# A nanobody against a fungal oxidoreductase domain

The target was an NADP-dependent oxidoreductase domain-containing protein from Hypocreomycetidae, and the binder a 120-residue nanobody. All structures and verdicts here came from prediction, and no affinity was measured.

Target sequence: MGELCLRDPIPIPNTAVSVPRLGFGVYQLYSSSCQQAVGAALDAGFRHVDSAQLYRNESEVGAAVRHSALRRRDVFLTTKMMVGAAGSPDKTYRDALDSVDRMGGYVDLFLVHLPGPSREAREELWRALERLHDEGKAKAIGVSNFRIQHLEEMRDYARVWPPHVNQLELHPWCQQRELVRFCRDNGIVLQAYSPLSC

Starting nanobody, numbered sequentially rather than by an antibody scheme: QVQLQESGGGLVQPGGSLRLSCTASESVDYVLESGWYRQISGKERELVARIREYLETTDYSDSVKGRFTITRDNTKNTVYLQMNSLKRGDTAVYYCNAKYVQNKELYDIWGQGTQVTVSS

The two are predicted to dock like this:
């Protein structure tokens, strides 16, 4: 039926979205440099842009997508948050919502960036993402750098389980066969993260 | 391992002022959040003020708004709490908190606390 190509997206189970195979990360790109780099990446055929609150460039990513010739639905946007407003679920949700607004009103994927040392903090972050998901403001929600113990813990508190994605550095795929099997067996999409813009 | 050292607590009269300091023992890759919490005797620890550096926002509890100011001096790795117009109800142990990333790990650490007593 036609040839497989690099743009064939990977479906994310239990969501209406598919993630493009090639992603463009914006770590350490700032201000107009970030907007220009995203624009160039979209012109070069990238359809996934990966940002985070930590990178402090979510607004620039949103602007680059708005200024492109592409339709919003043809671009996959990811962002991430690391810390909530400890003991204030409404503020944690609002922090997450502010990221969505900076990126243009919805994101395709929103991630918990790191598991951190506290179950209570992980739960508060996840509840904020679940609320965004229910409202259609994050089409998929997931985690990053979570190990099996963190994923199993989520069974105790998550209403949305499994997380749709676990984003990992490239090394875990070669070195953590049990984590890869766990994610596959539970329908969790593994994404490779690179510290460079590839 | 980063340690937080608080100073500046003590005894003060109602209406007086104190300045608390919290100094980190070393720099880190990313400072995400710096804050002051307090525990009034018989109550749970509660937020007083915090800077969320990665979001560029500052939060104050309602009970201290307009009276307390949190600031950070990055050259000294120090966070300050300026407490003005102190009331007897501000008597508490004040704790410094920091959240940070070092070597791709997220840490959440606390100081030992410093006593503030507002009394005639």

The starting design used all three binding loops. In CDR1, Y30 lay against the target's Y27 and L54, and L32 against its M82. In CDR2, Y54 and L55 met the target's Q53, while R52 and E56 formed salt bridges with its D95 and R56. In CDR3, K99, V101 and L106 covered a largely nonpolar target patch formed by M82, V83, L114 and G116.

Each round made replacements in the parent sequence, the best design up to that point, and was judged against it.

## Round 1: K104L

The binder's K104, in CDR3, formed a salt bridge with the target's E169. With leucine there, the design was more likely to bind, by the model, and became the parent sequence. L104 only grazed the target's L114, E169 and Y193, so new packing explained little. Perhaps stripping water from the lysine had cost more than the ion pair repaid.

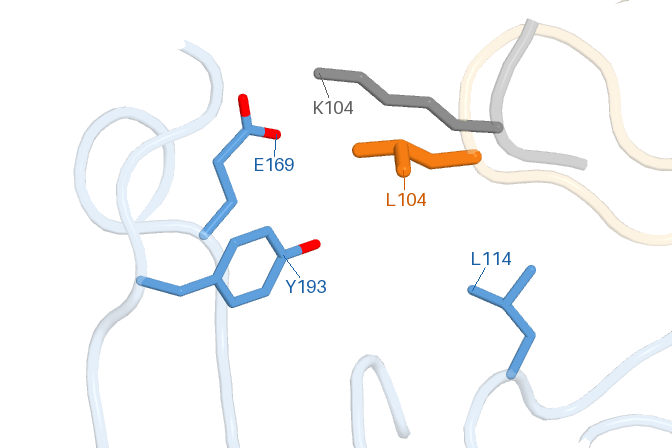
K104L beside the target's L114, E169 and Y193, with the old side chain gray, the new one orange and target residues blue. Only one of the repeated predictions is pictured each time, with dashes for its possible hydrogen bonds; the text follows the consensus of the predictions, so the two can differ.

## Round 2: Y30R and L104N

The binder's Y30 hydrogen-bonded to the target's Y27 and rested on Y27 and L54; its L104 made only glancing contacts. The pair scored above the parent sequence and was carried forward. R30 lay along the target's L54 and hydrogen-bonded to its backbone, while N104 hydrogen-bonded to the target's Y193. Either new bond could have supplied the gain.

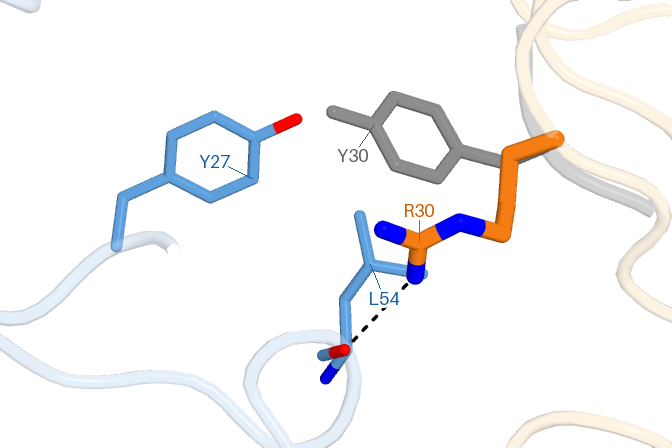
Y30R with the target's Y27 and L54.

## Round 3: R50Y and L106F

In CDR2, R50 now just brushed the target's A85 and A86, while L106 in CDR3 sat on the target's M82, V83, L114 and G116. The two aromatic replacements were predicted to be very harmful, and no reliable binding arrangement emerged. Phenylalanine may have been too bulky for the patch, though R50Y could also have been responsible.

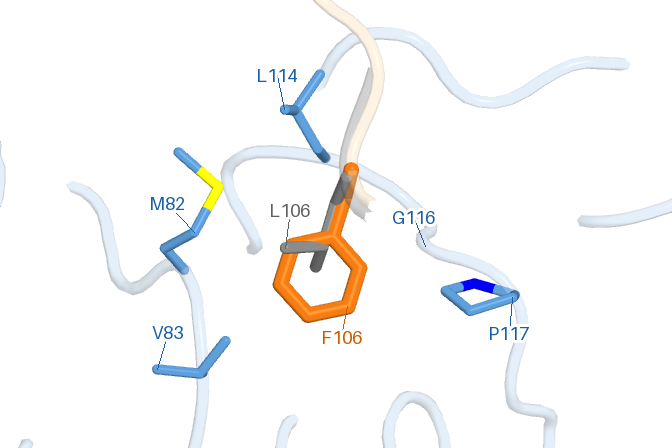
L106F, overlaid on the parent's pose, with the target's M82, V83, L114 and G116.

## Round 4: V101I and L106I

Both positions faced the target's nonpolar patch, with V101 touching its M82 and L114. The replacements were predicted to be harmless but no real improvement, so the parent sequence stayed. I101 exchanged the target's L114 for L54, and I106 kept leucine's contacts while adding the target's P117. The patch apparently accepted similar branched aliphatic side chains.

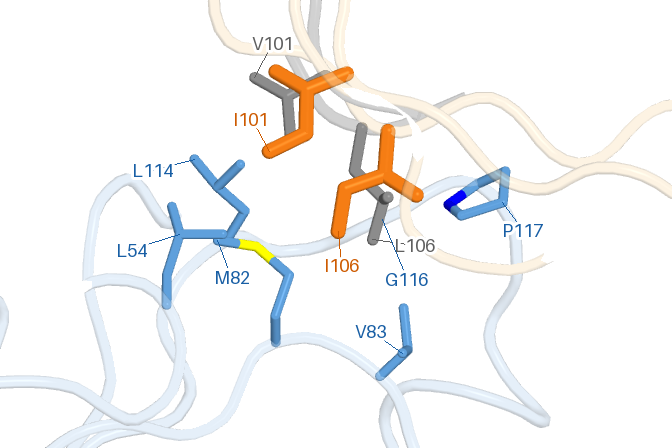
V101I and L106I with the target's L54, M82, V83, L114 and P117.

## Round 5: L106R

Arginine took the place of the binder's leucine on the target's M82, V83, L114 and G116. This design scored far below the parent sequence and could not be placed with confidence. A long, charged side chain probably suited this nonpolar surface poorly.

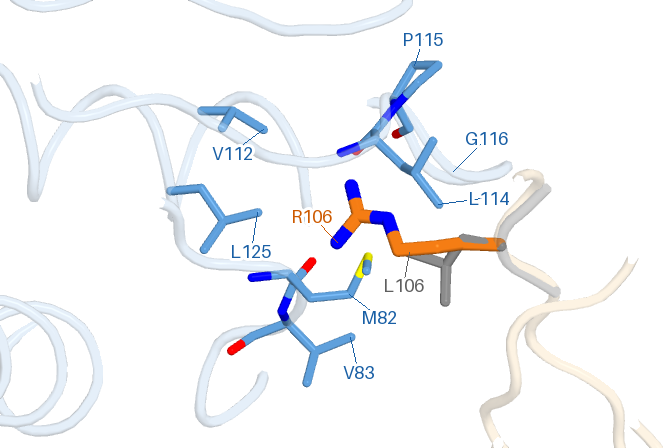
L106R, overlaid on the parent's pose, with the target's M82, V83, L114 and G116.

## Round 6: R50Y and R52L

The binder's R50 was marginal, but its R52 hydrogen-bonded to the backbone of the target's G84, lay on A85 and paired with D95, despite the like charge of K91 nearby. By the model, the variant was much less likely to bind, and its position was uncertain. Leucine could make neither polar interaction, a plausible cause that was not separated from R50Y.

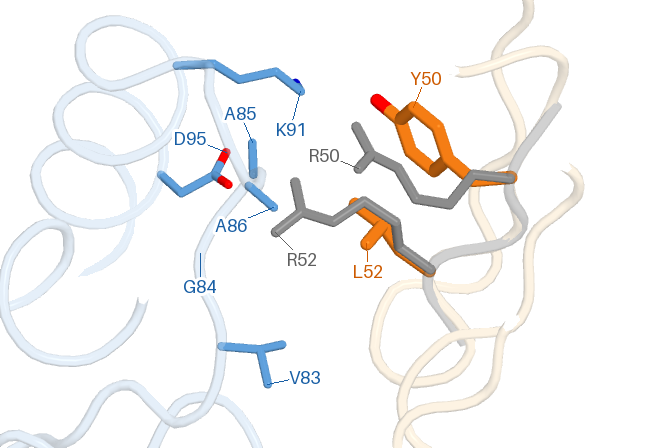
R50Y and R52L, overlaid on the parent's pose, with the target's G84, A85, K91 and D95.

## Round 7: Y54D

The binder's Y54, in CDR2, rested against the target's Q53, L54 and V83, hydrogen-bonding to Q53 and the V83 backbone. Aspartate was predicted to be severely harmful, leaving no dependable pose. It was probably too short to reproduce those bonds and had no ring to cover the surface.

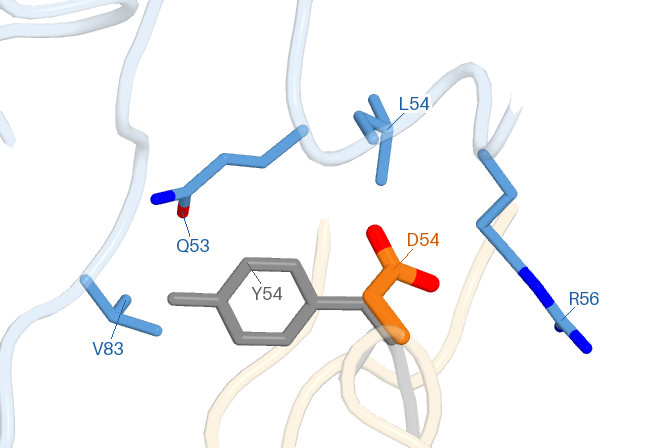
Y54D, overlaid on the parent's pose, with the target's Q53, L54 and V83.

## Round 8: R52T and Y54F

These CDR2 positions held hydrogen bonds to the backbone of the target's G84 and V83, respectively, and R52 also paired with its D95. The design scored well below the parent sequence, with no convincing placement. Phenylalanine kept the ring without its hydroxyl, but the simultaneous loss of arginine left the hydroxyl's own value unknown.

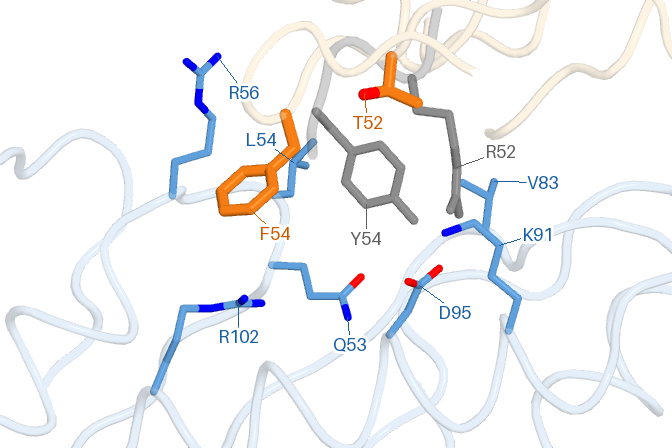
R52T and Y54F, overlaid on the parent's pose, with the target's Q53, V83 and D95.

## Round 9: Y54D and L106F

The binder's Y54 and L106 both touched the target's V83, from CDR2 and CDR3. Replacing them made binding far less likely, by the model, and the complex was poorly defined. Y54D alone had done as much, so little could be inferred about phenylalanine.

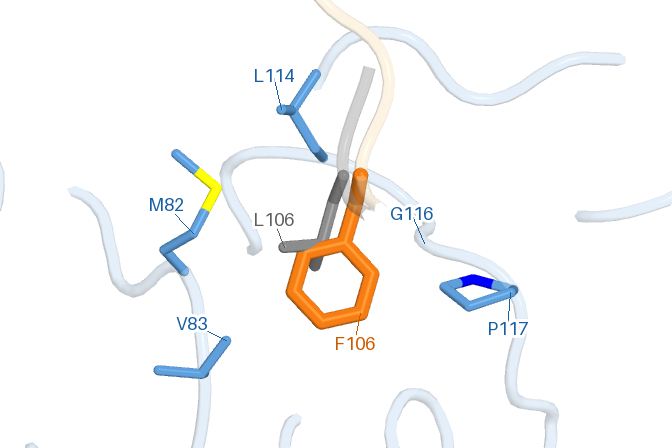
L106F, overlaid on the parent's pose, with the target's M82, V83, L114 and G116.

## Round 10: D59L and N104Q

In CDR2, D59 lay at the fringe of the target's K91, while N104 in CDR3 hydrogen-bonded to the target's Y193. The combination was predicted to be very harmful and gave no trustworthy arrangement. The longer glutamine may have misplaced the amide, or leucine may have removed a useful negative charge near the target's lysine.

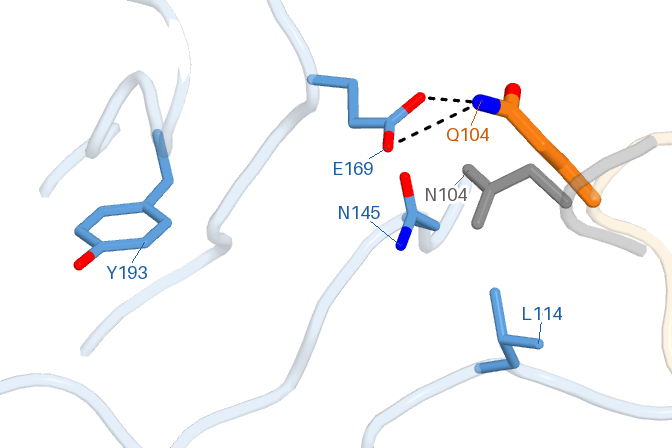
N104Q with the target's L114, N145, E169 and Y193.

## Round 11: R52N and L55H

The binder's R52 reached the target's G84 and D95, and its L55 leaned on the target's Q53. The variant scored far below the parent sequence and lacked a credible pose. Asparagine, although polar, has neither arginine's reach nor its charge, which may explain the loss; histidine's share was unknown.

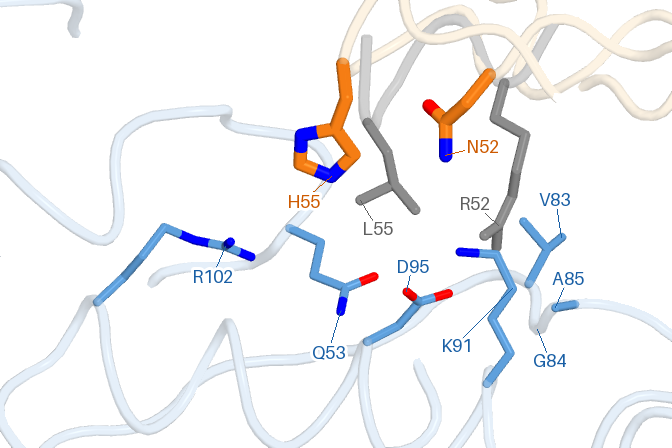
R52N and L55H, overlaid on the parent's pose, with the target's Q53, G84 and D95.

## Round 12: R52Y

Here the binder's arginine, with its links to the target's G84, A85 and D95, was changed alone. Tyrosine left the design much less likely to bind, by the model, and no placement was reliable. This isolated the position and suggested that size and a hydrogen-bond donor could not substitute for the charged guanidinium group.

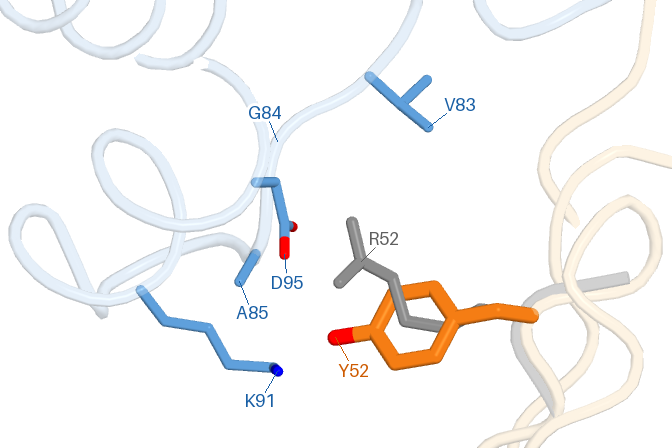
R52Y, overlaid on the parent's pose, with the target's G84, A85, K91 and D95.

## Round 13: E56D and D108L

In CDR2, E56 lay against the target's R56 in a salt bridge; in CDR3, D108 scarcely reached the target's P117. Together the replacements were predicted to do great harm, and the binding arrangement became uncertain. Shortening the acid might have strained the ion pair, but D108L was also a possible cause.

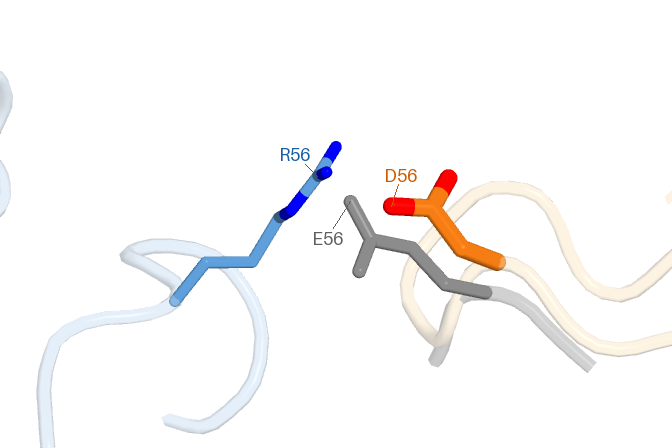
E56D, overlaid on the parent's pose, with the target's R56.

## Round 14: Y54K

Lysine replaced the binder's tyrosine against the target's Q53, L54 and V83. The score fell far below that of the parent sequence, with no dependable pose. Since both charges had now fared badly, the missing tyrosine contacts seemed a better explanation than the sign of the charge.

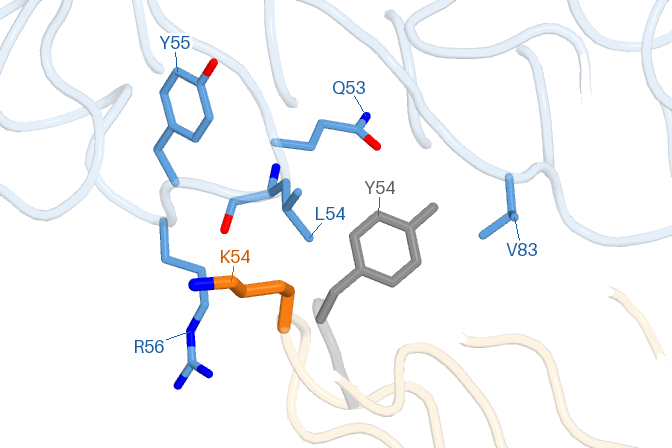
Y54K, overlaid on the parent's pose, with the target's Q53, L54, R56 and V83.

## Round 15: D108Y

The binder's D108 had only a faint contact with the target's P117. Tyrosine there was predicted to be very harmful, and the nanobody could not be confidently positioned. The contacts did not explain this; the aspartate may have helped shape CDR3.

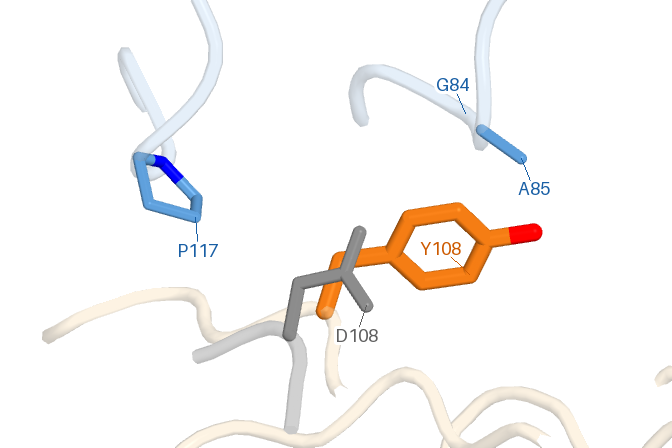
D108Y with the target's G84, A85 and P117.

## Round 16: R30F

In CDR1, R30 lay along the target's L54 and hydrogen-bonded to its backbone. With phenylalanine, the design was less likely to bind, by the model. F30 rested on the target's Y27 and L54, much as the original tyrosine had, and the binder's L55 gained contact with the target's D95. The extra packing apparently did not make up for the lost hydrogen bond.

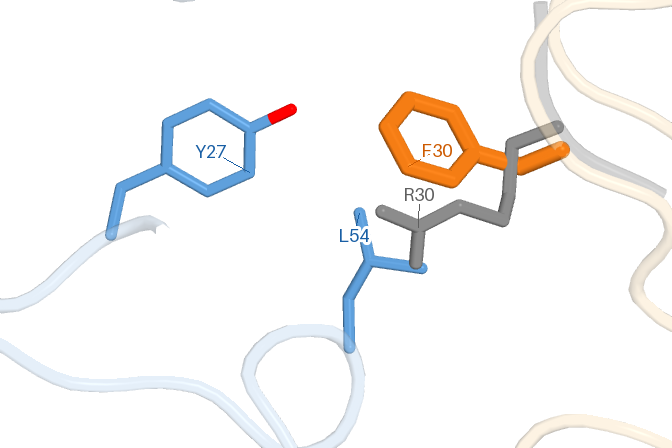
R30F with the target's Y27 and L54.

## Round 17: Y54S

Serine replaced the binder's tyrosine, which hydrogen-bonded to the target's Q53 and V83 backbone. It scored far below the parent sequence and yielded no convincing complex. A hydroxyl evidently was not enough without the ring to extend it and cover the nonpolar surface.

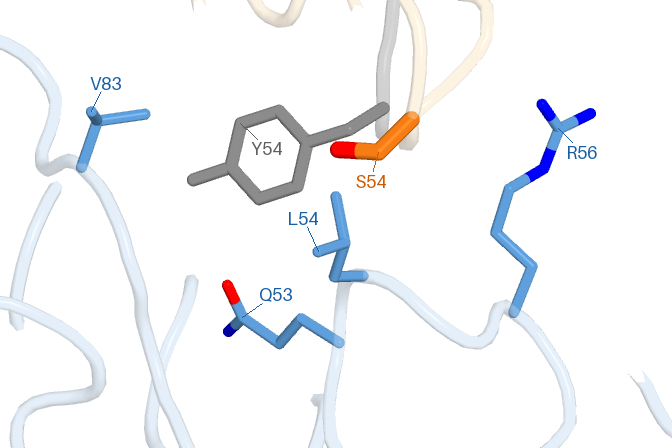
Y54S, overlaid on the parent's pose, with the target's Q53, L54 and V83.

## Round 18: L106Q and D108I

In CDR3, L106 covered the target's nonpolar patch and D108 grazed its P117. The pair was predicted to be severely harmful, with no reliable placement. A polar amide on the patch or the loss of the aspartate could each have been responsible.

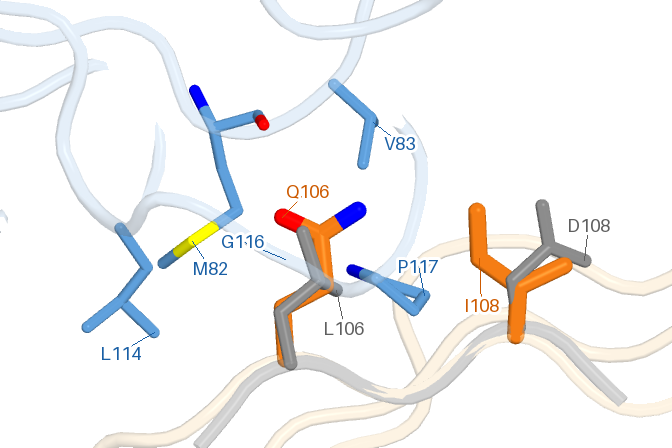
L106Q and D108I, overlaid on the parent's pose, with the target's M82, V83, L114 and P117.

## The final design and what the target wants

The best design came from round 2 and differed from the start by Y30R and K104N. It scored far above the starting nanobody, although confidence in its predicted interface was only moderate.

Final sequence: QVQLQESGGGLVQPGGSLRLSCTASESVDRVLESGWYRQISGKERELVARIREYLETTDYSDSVKGRFTITRDNTKNTVYLQMNSLKRGDTAVYYCNAKYVQNNELYDIWGQGTQVTVSS

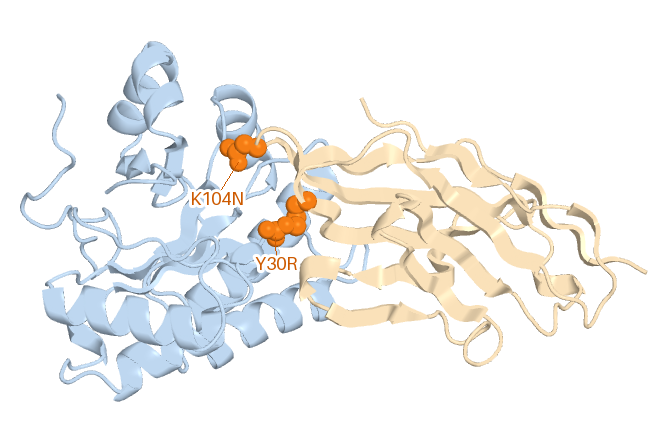
The final complex, with the target pale blue, the binder pale orange and side chains that differ from the start as orange spheres.

The predictions favored a CDR2 anchored by arginine at 52, reaching the target's D95 and G84 backbone, and tyrosine at 54, combining ring packing with hydrogen bonds to the target's Q53 and V83 backbone. The target's nonpolar patch around M82, V83 and L114 suited branched aliphatic side chains at binder positions 101 and 106, backed by the binder's L32.

Elsewhere, they favored arginine over phenylalanine at binder position 30, probably for its bond to the target's L54 backbone. At binder position 104, the salt bridge was dispensable: leucine outscored lysine, and asparagine served in the best design. The binder's E56, opposite the target's R56, seemed worth keeping, though it was never changed alone.

The predictions argued against replacing the binder's R52 or Y54, putting a charge at its position 106, or exchanging its D108 for a large hydrophobic residue, however slight that aspartate's contact appeared.